Mutating a nanobody against a Bacteroidota stress responsive protein

The nanobody covers a largely helical surface of its target, a stress responsive protein from Bacteroidota. Lysines and acidic side chains lie among nonpolar ones here, and a loop of asparagine and glycine extends the site.

Target sequence: MVKHVVMWRFKDEANGNTKSENIKKTIEILQSLKGKIETLSSLETGENFNPSEAAFDLVLITTHPDKEGLDAYQTHPDHKEAGAFIGSVVSERVVTDFEF

Starting nanobody: QVQLVESGGGSVQAGGSLRLSCAASGNISNIVAMGWFRQGPGKEREGVASILIRTDFRYYTDSVKGRFTISQDNAKNTIYLQMNSLKPEDTAMYFCAGLFERDDDGGYYDVEYYWGRGTQVTVSS

A model of the two together, with the target as the first chain:
Amino acid sequence: MVKHVVMWRFKDEANGNTKSENIKKTIEILQSLKGKIETLSSLETGENFNPSEAAFDLVLITTHPDKEGLDAYQTHPDHKEAGAFIGSVVSERVVTDFEF
Amino acid sequence: QVQLVESGGGSVQAGGSLRLSCAASGNISNIVAMGWFRQGPGKEREGVASILIRTDFRYYTDSVKGRFTISQDNAKNTIYLQMNSLKPEDTAMYFCAGLFERDDDGGYYDVEYYWGRGTQVTVSS
């Protein structure tokens, strides 16, 4: 099994929307991927509630059968479309991928 | 080069309806999303509704939910905004916007944003 953990910081304002609105929209888009990508075994999102200089705004946690499954998820056209939107509203992205 | 052209604006009484159209032309093969934004008198531009082209995922700002409907006709590269139950506070210049991936093998988040010239919507009480 492979776990893919992504965290983002959002722009204060992007595309005529506030940070809060863009976070909400991103969560809805990400959750809409459930059941549409075969190698996406699970998907969770979490909005940060505890502000600090080290804090990010949103976490995505996905699981996949193996490394090939993660690659298939990341290259899936629905994921690419979501990623392009997310990229327009975020300022920073960090990632950790690991086996379990 | 991408062009976005809005149409369908006008004046209506409160409670009325209008349908906006936005046609995309030019190098549009890498379109990801389109949407409607508005700017009222003395206000900042705000998002109204948007659509992801491939998945047809639709998003609305809270103030228009249940009253406005975004849709697309991919054969015509056109999106629509059906505006029902219009209120005076909906009075604004309405802009079409499009989000496009750049046509290269650049990095993650390599996108461009294009704007139309706008169409005026005026709702009288």
């Amino acid at each position: 099994m492979v776990k893919h953990v992504v965290m983002w910081r959002f722009k204060d304002e992007a595309n005529g929307n506030t940070k809060s609105e863009n976070i909400k929209k991103t969560i809805e888009i990400l959750q809409s991927l459930k059941g549409k990508i075969e190698t996406l075994s699970s998907l969770e999102t979490g909005e940060n509630f505890n502000p600090s200089e080290a804090a990010f705004d949103l976490v995505l946690i996905t699981t996949h059968p193996d490394k090939e499954g993660l690659d298939a998820y990341q290259t899936h056209p629905d994921h690419k479309e979501a990623g392009a939107f997310i990229g327009s509203v975020v300022s920073e992205r960090v990632v950790t991928d690991f086996e379990f | 080069q991408v062009q976005l052209v809005e149409s369908g604006g006008g004046s209506v009484q409160a409670g009325g309806s209008l349908r906006l159209s936005c046609a995309a032309s030019g190098n549009i093969s890498n379109i990801v999303a389109m949407g409607w934004f508005r700017q009222g008198p003395g206000k900042e531009r705000e998002g109204v509704a948007s659509i992801l082209i491939r998945t047809d995922f639709r998003y609305y700002t809270d103030s228009v939910k249940g009253r406005f409907t975004i849709s697309q006709d991919n054969a015509k590269n056109t999106i629509y905004l059906q505006m029902n139950s219009l209120k005076p506070e909906d009075t604004a210049m309405y802009f079409c916007a499009g989000l496009f991936e750049r046509d290269d093998d650049g990095g993650y988040y390599d996108v461009e944003y294009y704007w139309g010239r706008g169409t005026q919507v005026t709702v009288s009480s």

At the outset, the binder's CDR2 loop spans target residues K25, E28, I29, D78 and E81, while CDR3 reaches F85, S88 and N15. All structures and binding changes here come from computation, with nothing measured at the bench. Each mutant is compared with the parent sequence, meaning the best design so far.

1. T55S is expected to enhance affinity and is carried forward. In CDR2, serine keeps threonine's backbone and side-chain hydrogen bonds to target E81 but no longer rests against D78. The hydroxyl seems to fit better without a neighboring methyl group.

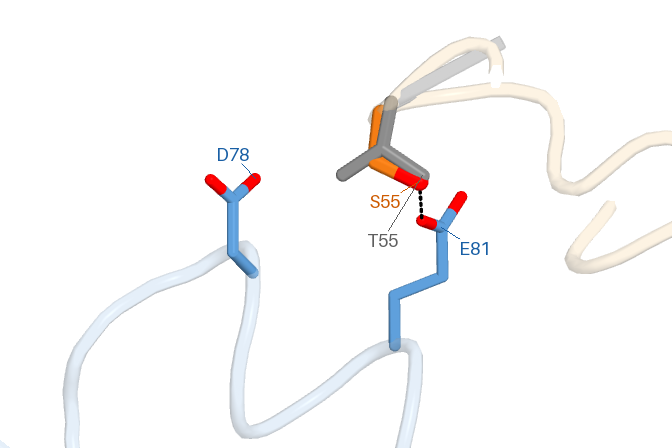
T55S beside target D78 and E81, with the old side chain gray, the new one orange and target residues blue. Only one of the repeated predictions is pictured each time, with dashes for its possible hydrogen bonds; a bond that most other predictions lack is treated as absent in the text.

2. L52S+F57I has a strongly negative predicted effect. In the parent sequence, binder L52 lies against target I29 and E81, and F57 covers E28, I29 and S32. The mutant cannot be placed reliably on the target. Reduced nonpolar cover over I29 is a plausible cause, though either mutation could be responsible.

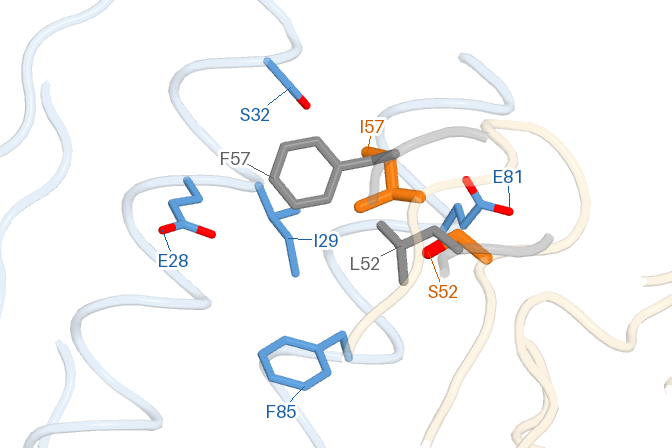
L52S and F57I with target E28, I29, S32, E81 and F85.

3. Y108N+Y113L is computed to be favorable, and both CDR3 mutations are kept. Binder Y108 only grazes target R93, and asparagine makes no lasting contact. Leucine at 113 sits against target N15 as tyrosine does. Neither ring appears necessary, but the contacts do not explain the gain.

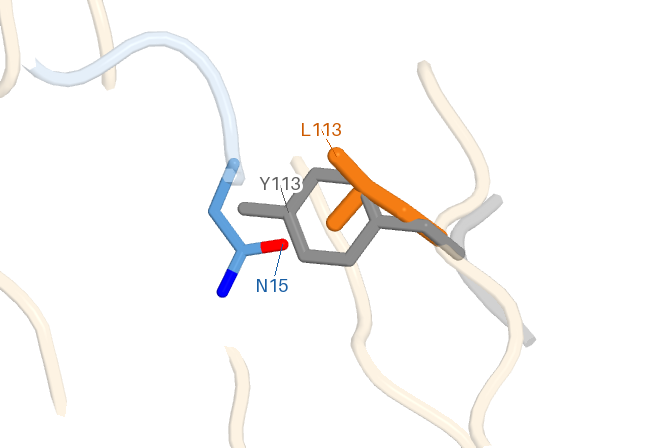
Y113L next to target N15.

4. S55H is expected to reduce affinity sharply. Histidine reaches target S32, L33, K36 and D78, even hydrogen bonding to S32 and K36. However, the side-chain bond to E81 disappears, leaving the backbone one, and binder Y59 loses a hydrogen bond to target E21. The added contacts apparently cannot replace a small, well-placed hydroxyl.

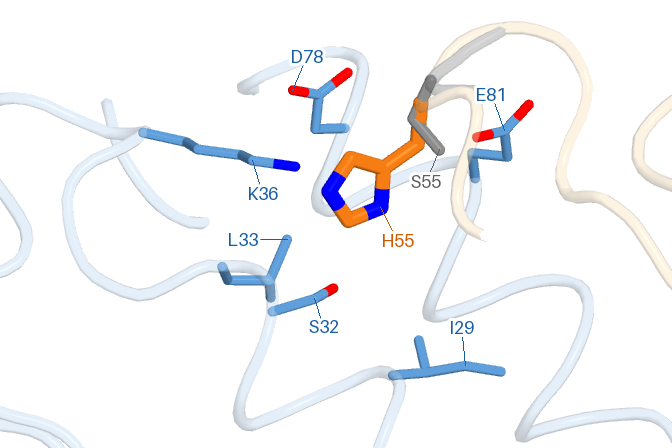
S55H among target S32, L33, K36, D78 and E81.

5. For L52E, the predicted effect is strongly negative. The binder's leucine nestles against target I29 and E81, whereas the mutant has no dependable bound arrangement. A carboxylate here would probably pay to shed water beside I29 while being repelled by E81.

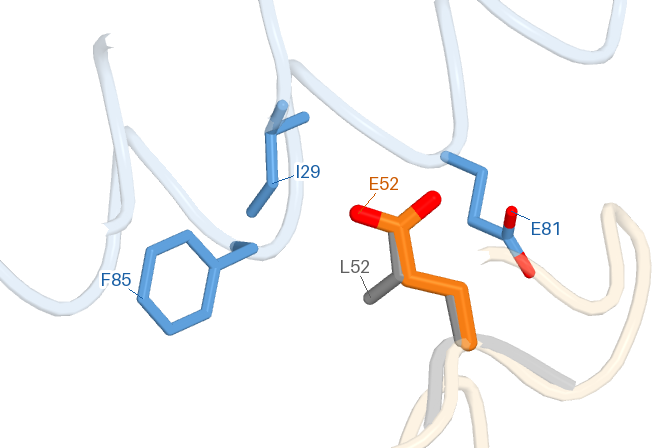
L52E laid onto the parent sequence's pose, with target I29, E81 and F85.

6. L52H+L99F+L113F is computed to be highly unfavorable. The binder's leucines meet target I29 and E81 from position 52, F85 and S88 from 99, and N15 from 113. With rigid rings in their place, the binding geometry becomes uncertain. The earlier mutants cast suspicion on L52H, but crowding by either phenylalanine is also possible.

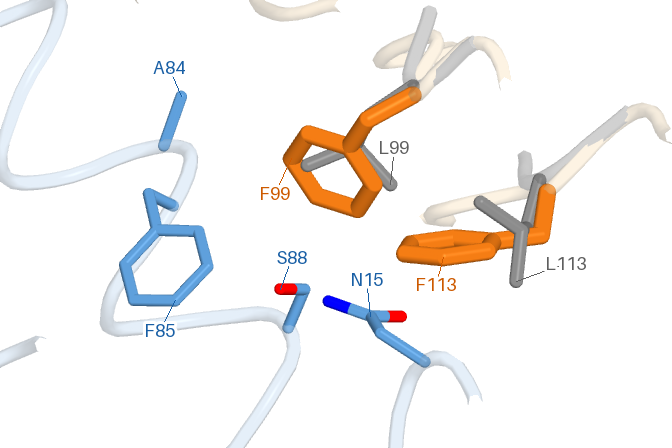
L99F and L113F laid onto the parent sequence's pose, with target N15, A84, F85 and S88.

7. V111T has a positive predicted effect and joins the parent sequence. Both side chains lean on target S88 from CDR3. Threonine keeps valine's branched shape while swapping a methyl for a hydroxyl, which may suit this polar neighbor, although no new hydrogen bond appears.

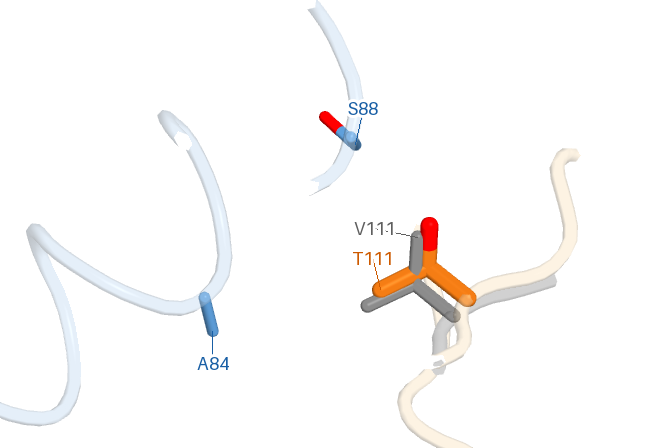
V111T with target A84 and S88.

8. N108D is computed to be neutral, so asparagine stays. Neither residue holds a contact with the target, which probably explains why the added charge matters little. Binder Y109 also slips off target A84, at no evident cost.

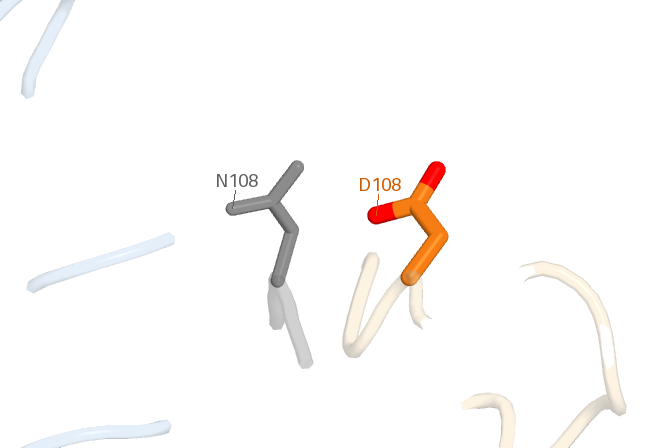
N108D, with no target residue near enough to draw.

9. S55A+Y109L+T111S is expected to reduce affinity greatly. Alanine at 55 loses the side-chain hydrogen bond to target E81, and leucine at 109 gives up tyrosine's contact with G83 and A84, merely brushing G87. Serine at 111 stays on S88 and gains a hydrogen bond to the A84 backbone. The binder also shifts, rearranging its framework contacts with the target loop and bringing its E44 near the like-charged target E13. No single mutation can be blamed.

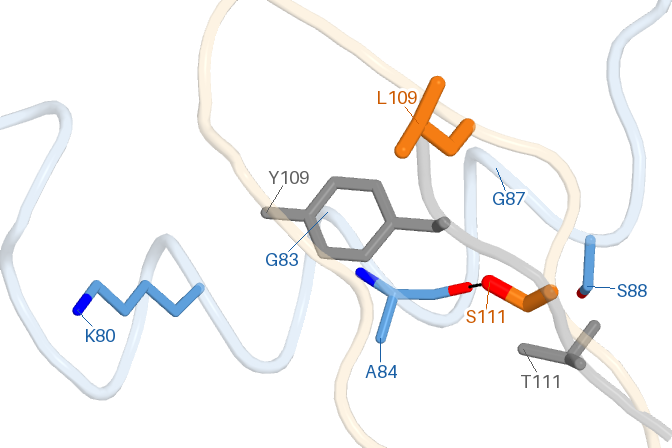
Y109L and T111S with target K80, G83, A84, G87 and S88.

10. R102V leaves predicted affinity about the same and is not adopted. Neither arginine nor valine engages the target steadily from this CDR3 position, so its size and charge seem to count for little.

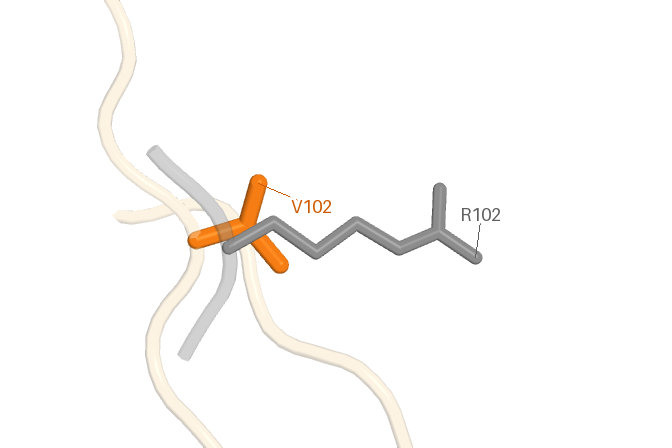
R102V, with no target residue within drawing range.

11. The predicted effect of R54Y+L99V+Y109K is negative. Tyrosine at 54 still lies along target P77 and E81, but trades arginine's salt bridge with D78 for simple packing. Valine at 99 loses leucine's fit against F85 and S88, only skimming N15 and S88, and lysine at 109 leaves G83 and A84. Binder L52 gains contact with target F85, apparently too little to compensate.

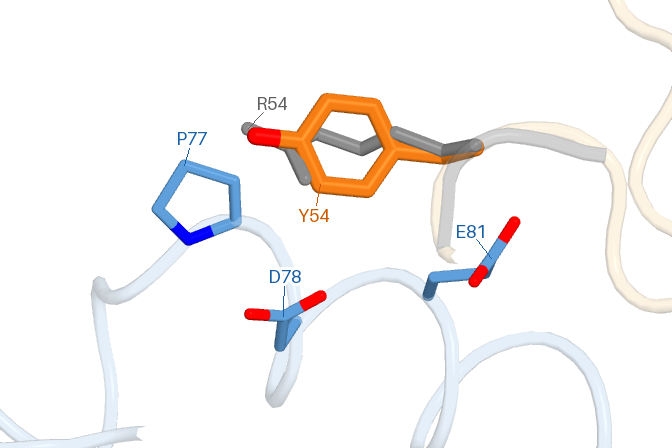
R54Y beside target P77, D78 and E81.

12. Y59A is computed to be unfavorable. The CDR2 tyrosine stretches across target K24, K25 and E28, while alanine scarcely reaches E28. Long charged side chains have nonpolar stems, and a broad ring probably earns its place by covering them.

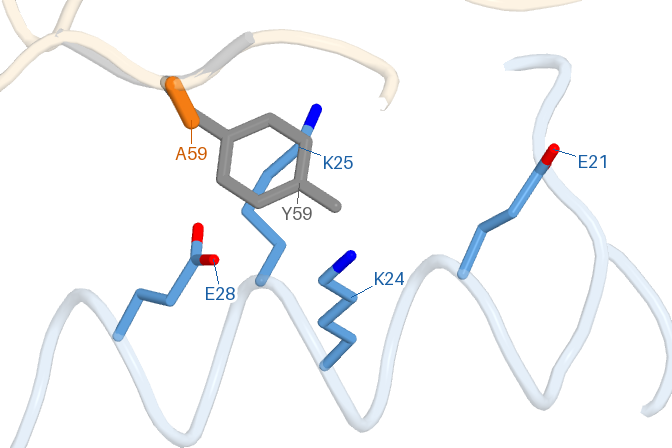
Y59A with target E21, K24, K25 and E28.

13. With S55K, a large reduction in affinity is expected. Serine's hydroxyl bond to target E81 is removed, and no trustworthy complex emerges. Lysine might look like a natural partner for target D78 and E81, but as with histidine, the space seems to call for something smaller.

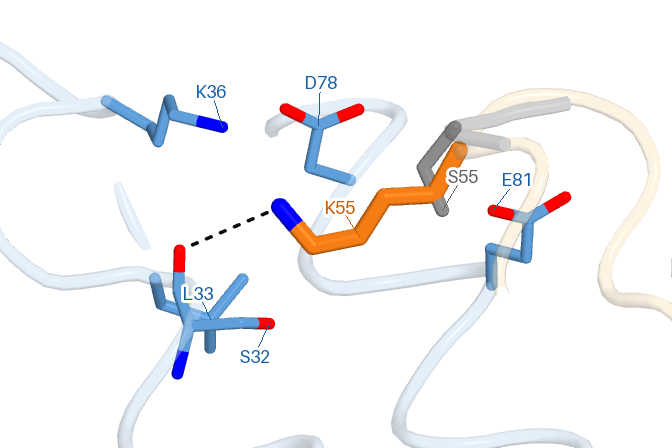
S55K among target S32, L33, K36, D78 and E81.

14. S50A has a negative predicted effect. The CDR2 serine hydrogen bonds to target K25, which alanine hardly contacts, and binder T111 also comes away from target S88. Since the mutation removes only a hydroxyl, that hydrogen bond is likely to be valuable.

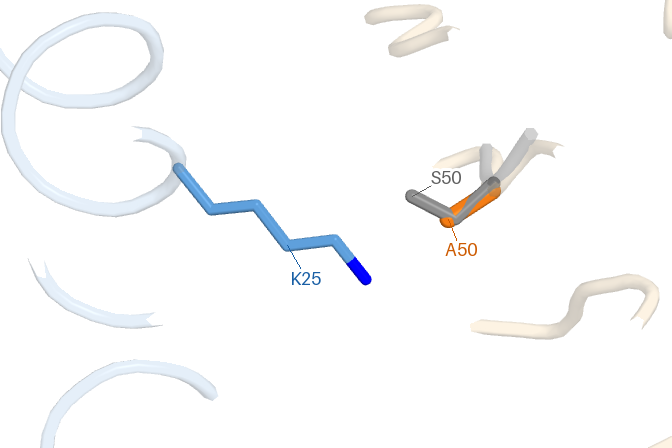
S50A next to target K25.

15. V32L+R54L+Y109N is expected to enhance affinity, and this mutant becomes the parent sequence. In CDR1, valine at 32 touches only target A84, whereas the longer leucine also reaches E81 and F85. Leucine at 54 forfeits the D78 salt bridge but keeps the packing against P77 and E81 and the backbone hydrogen bond to E81. Asparagine at 109 lets go of G83 and A84, while binder L99 moves from target F85 and S88 to N15. Fuller packing at 32 may outweigh these losses, though its contribution is not isolated.

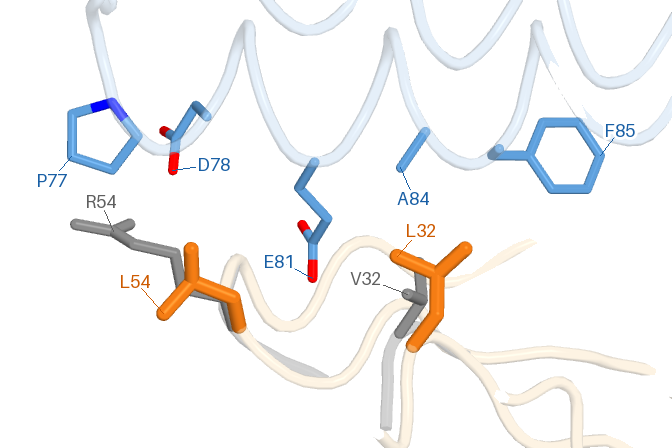
V32L and R54L with target P77, D78, E81, A84 and F85.

16. L32V+S55T+L113Q is computed to be unfavorable. Valine at 32 retreats to target A84 alone, threonine at 55 again presses on D78, and glutamine at 113 adds a hydrogen bond to the N15 backbone. Binder L99 returns from N15 to F85 and S88, and binder K65 loses a salt bridge with target E28. The reversions are plausible causes, since each undoes all or part of an earlier favorable step.

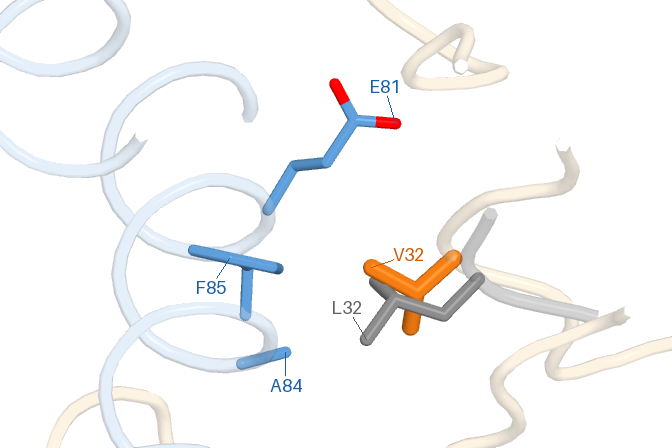
L32V with target E81, A84 and F85.

17. L113Q alone has an essentially neutral predicted effect, and leucine is retained. Glutamine preserves the contact with target N15 and hydrogen bonds to its backbone, perhaps only replacing bonds otherwise made with water. This points to L32V, S55T or both as the source of the previous mutant's loss.

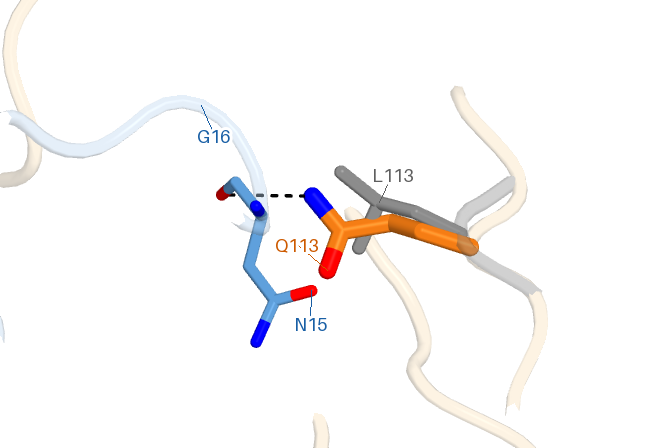
L113Q beside target N15 and G16.

The best design is mutant 15, which carries V32L+R54L+T55S+Y108N+Y109N+V111T+Y113L. It is computed to be far more favorable than the starting nanobody, and its interface is modelled with confidence.

Final sequence: QVQLVESGGGSVQAGGSLRLSCAASGNISNILAMGWFRQGPGKEREGVASILILSDFRYYTDSVKGRFTISQDNAKNTIYLQMNSLKPEDTAMYFCAGLFERDDDGGNNDTELYWGRGTQVTVSS

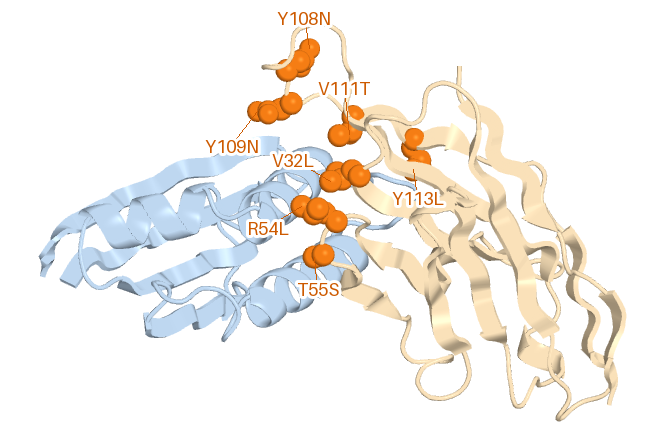
The final complex, with the target pale blue, the binder pale orange and side chains that differ from the start as orange spheres.

Against this target, the predictions favor a binder anchored by CDR2, with the backbone of residues 53 to 55 hydrogen bonded to target E81. They prefer serine at 55 and 50, offering hydroxyls to target E81 and K25, leucine at 52 over I29, and tyrosine at 59 across K25 and E28. Binder F57 also covers target I29 and seems worth keeping, though it is never mutated alone. Around this core, threonine at 111 suits target S88, and leucines at 32 and 54 do well as part of a combination. Position 113 accepts leucine or glutamine against target N15, while 102 and 108 appear tolerant.

The predictions disfavor polar or charged replacements at 52, bulky side chains at 55, and trimming 50 or 59 to alanine. An extra hydrogen bond or a wider spread of contacts does not by itself raise predicted affinity, so the fit around target K25, I29 and E81 comes first.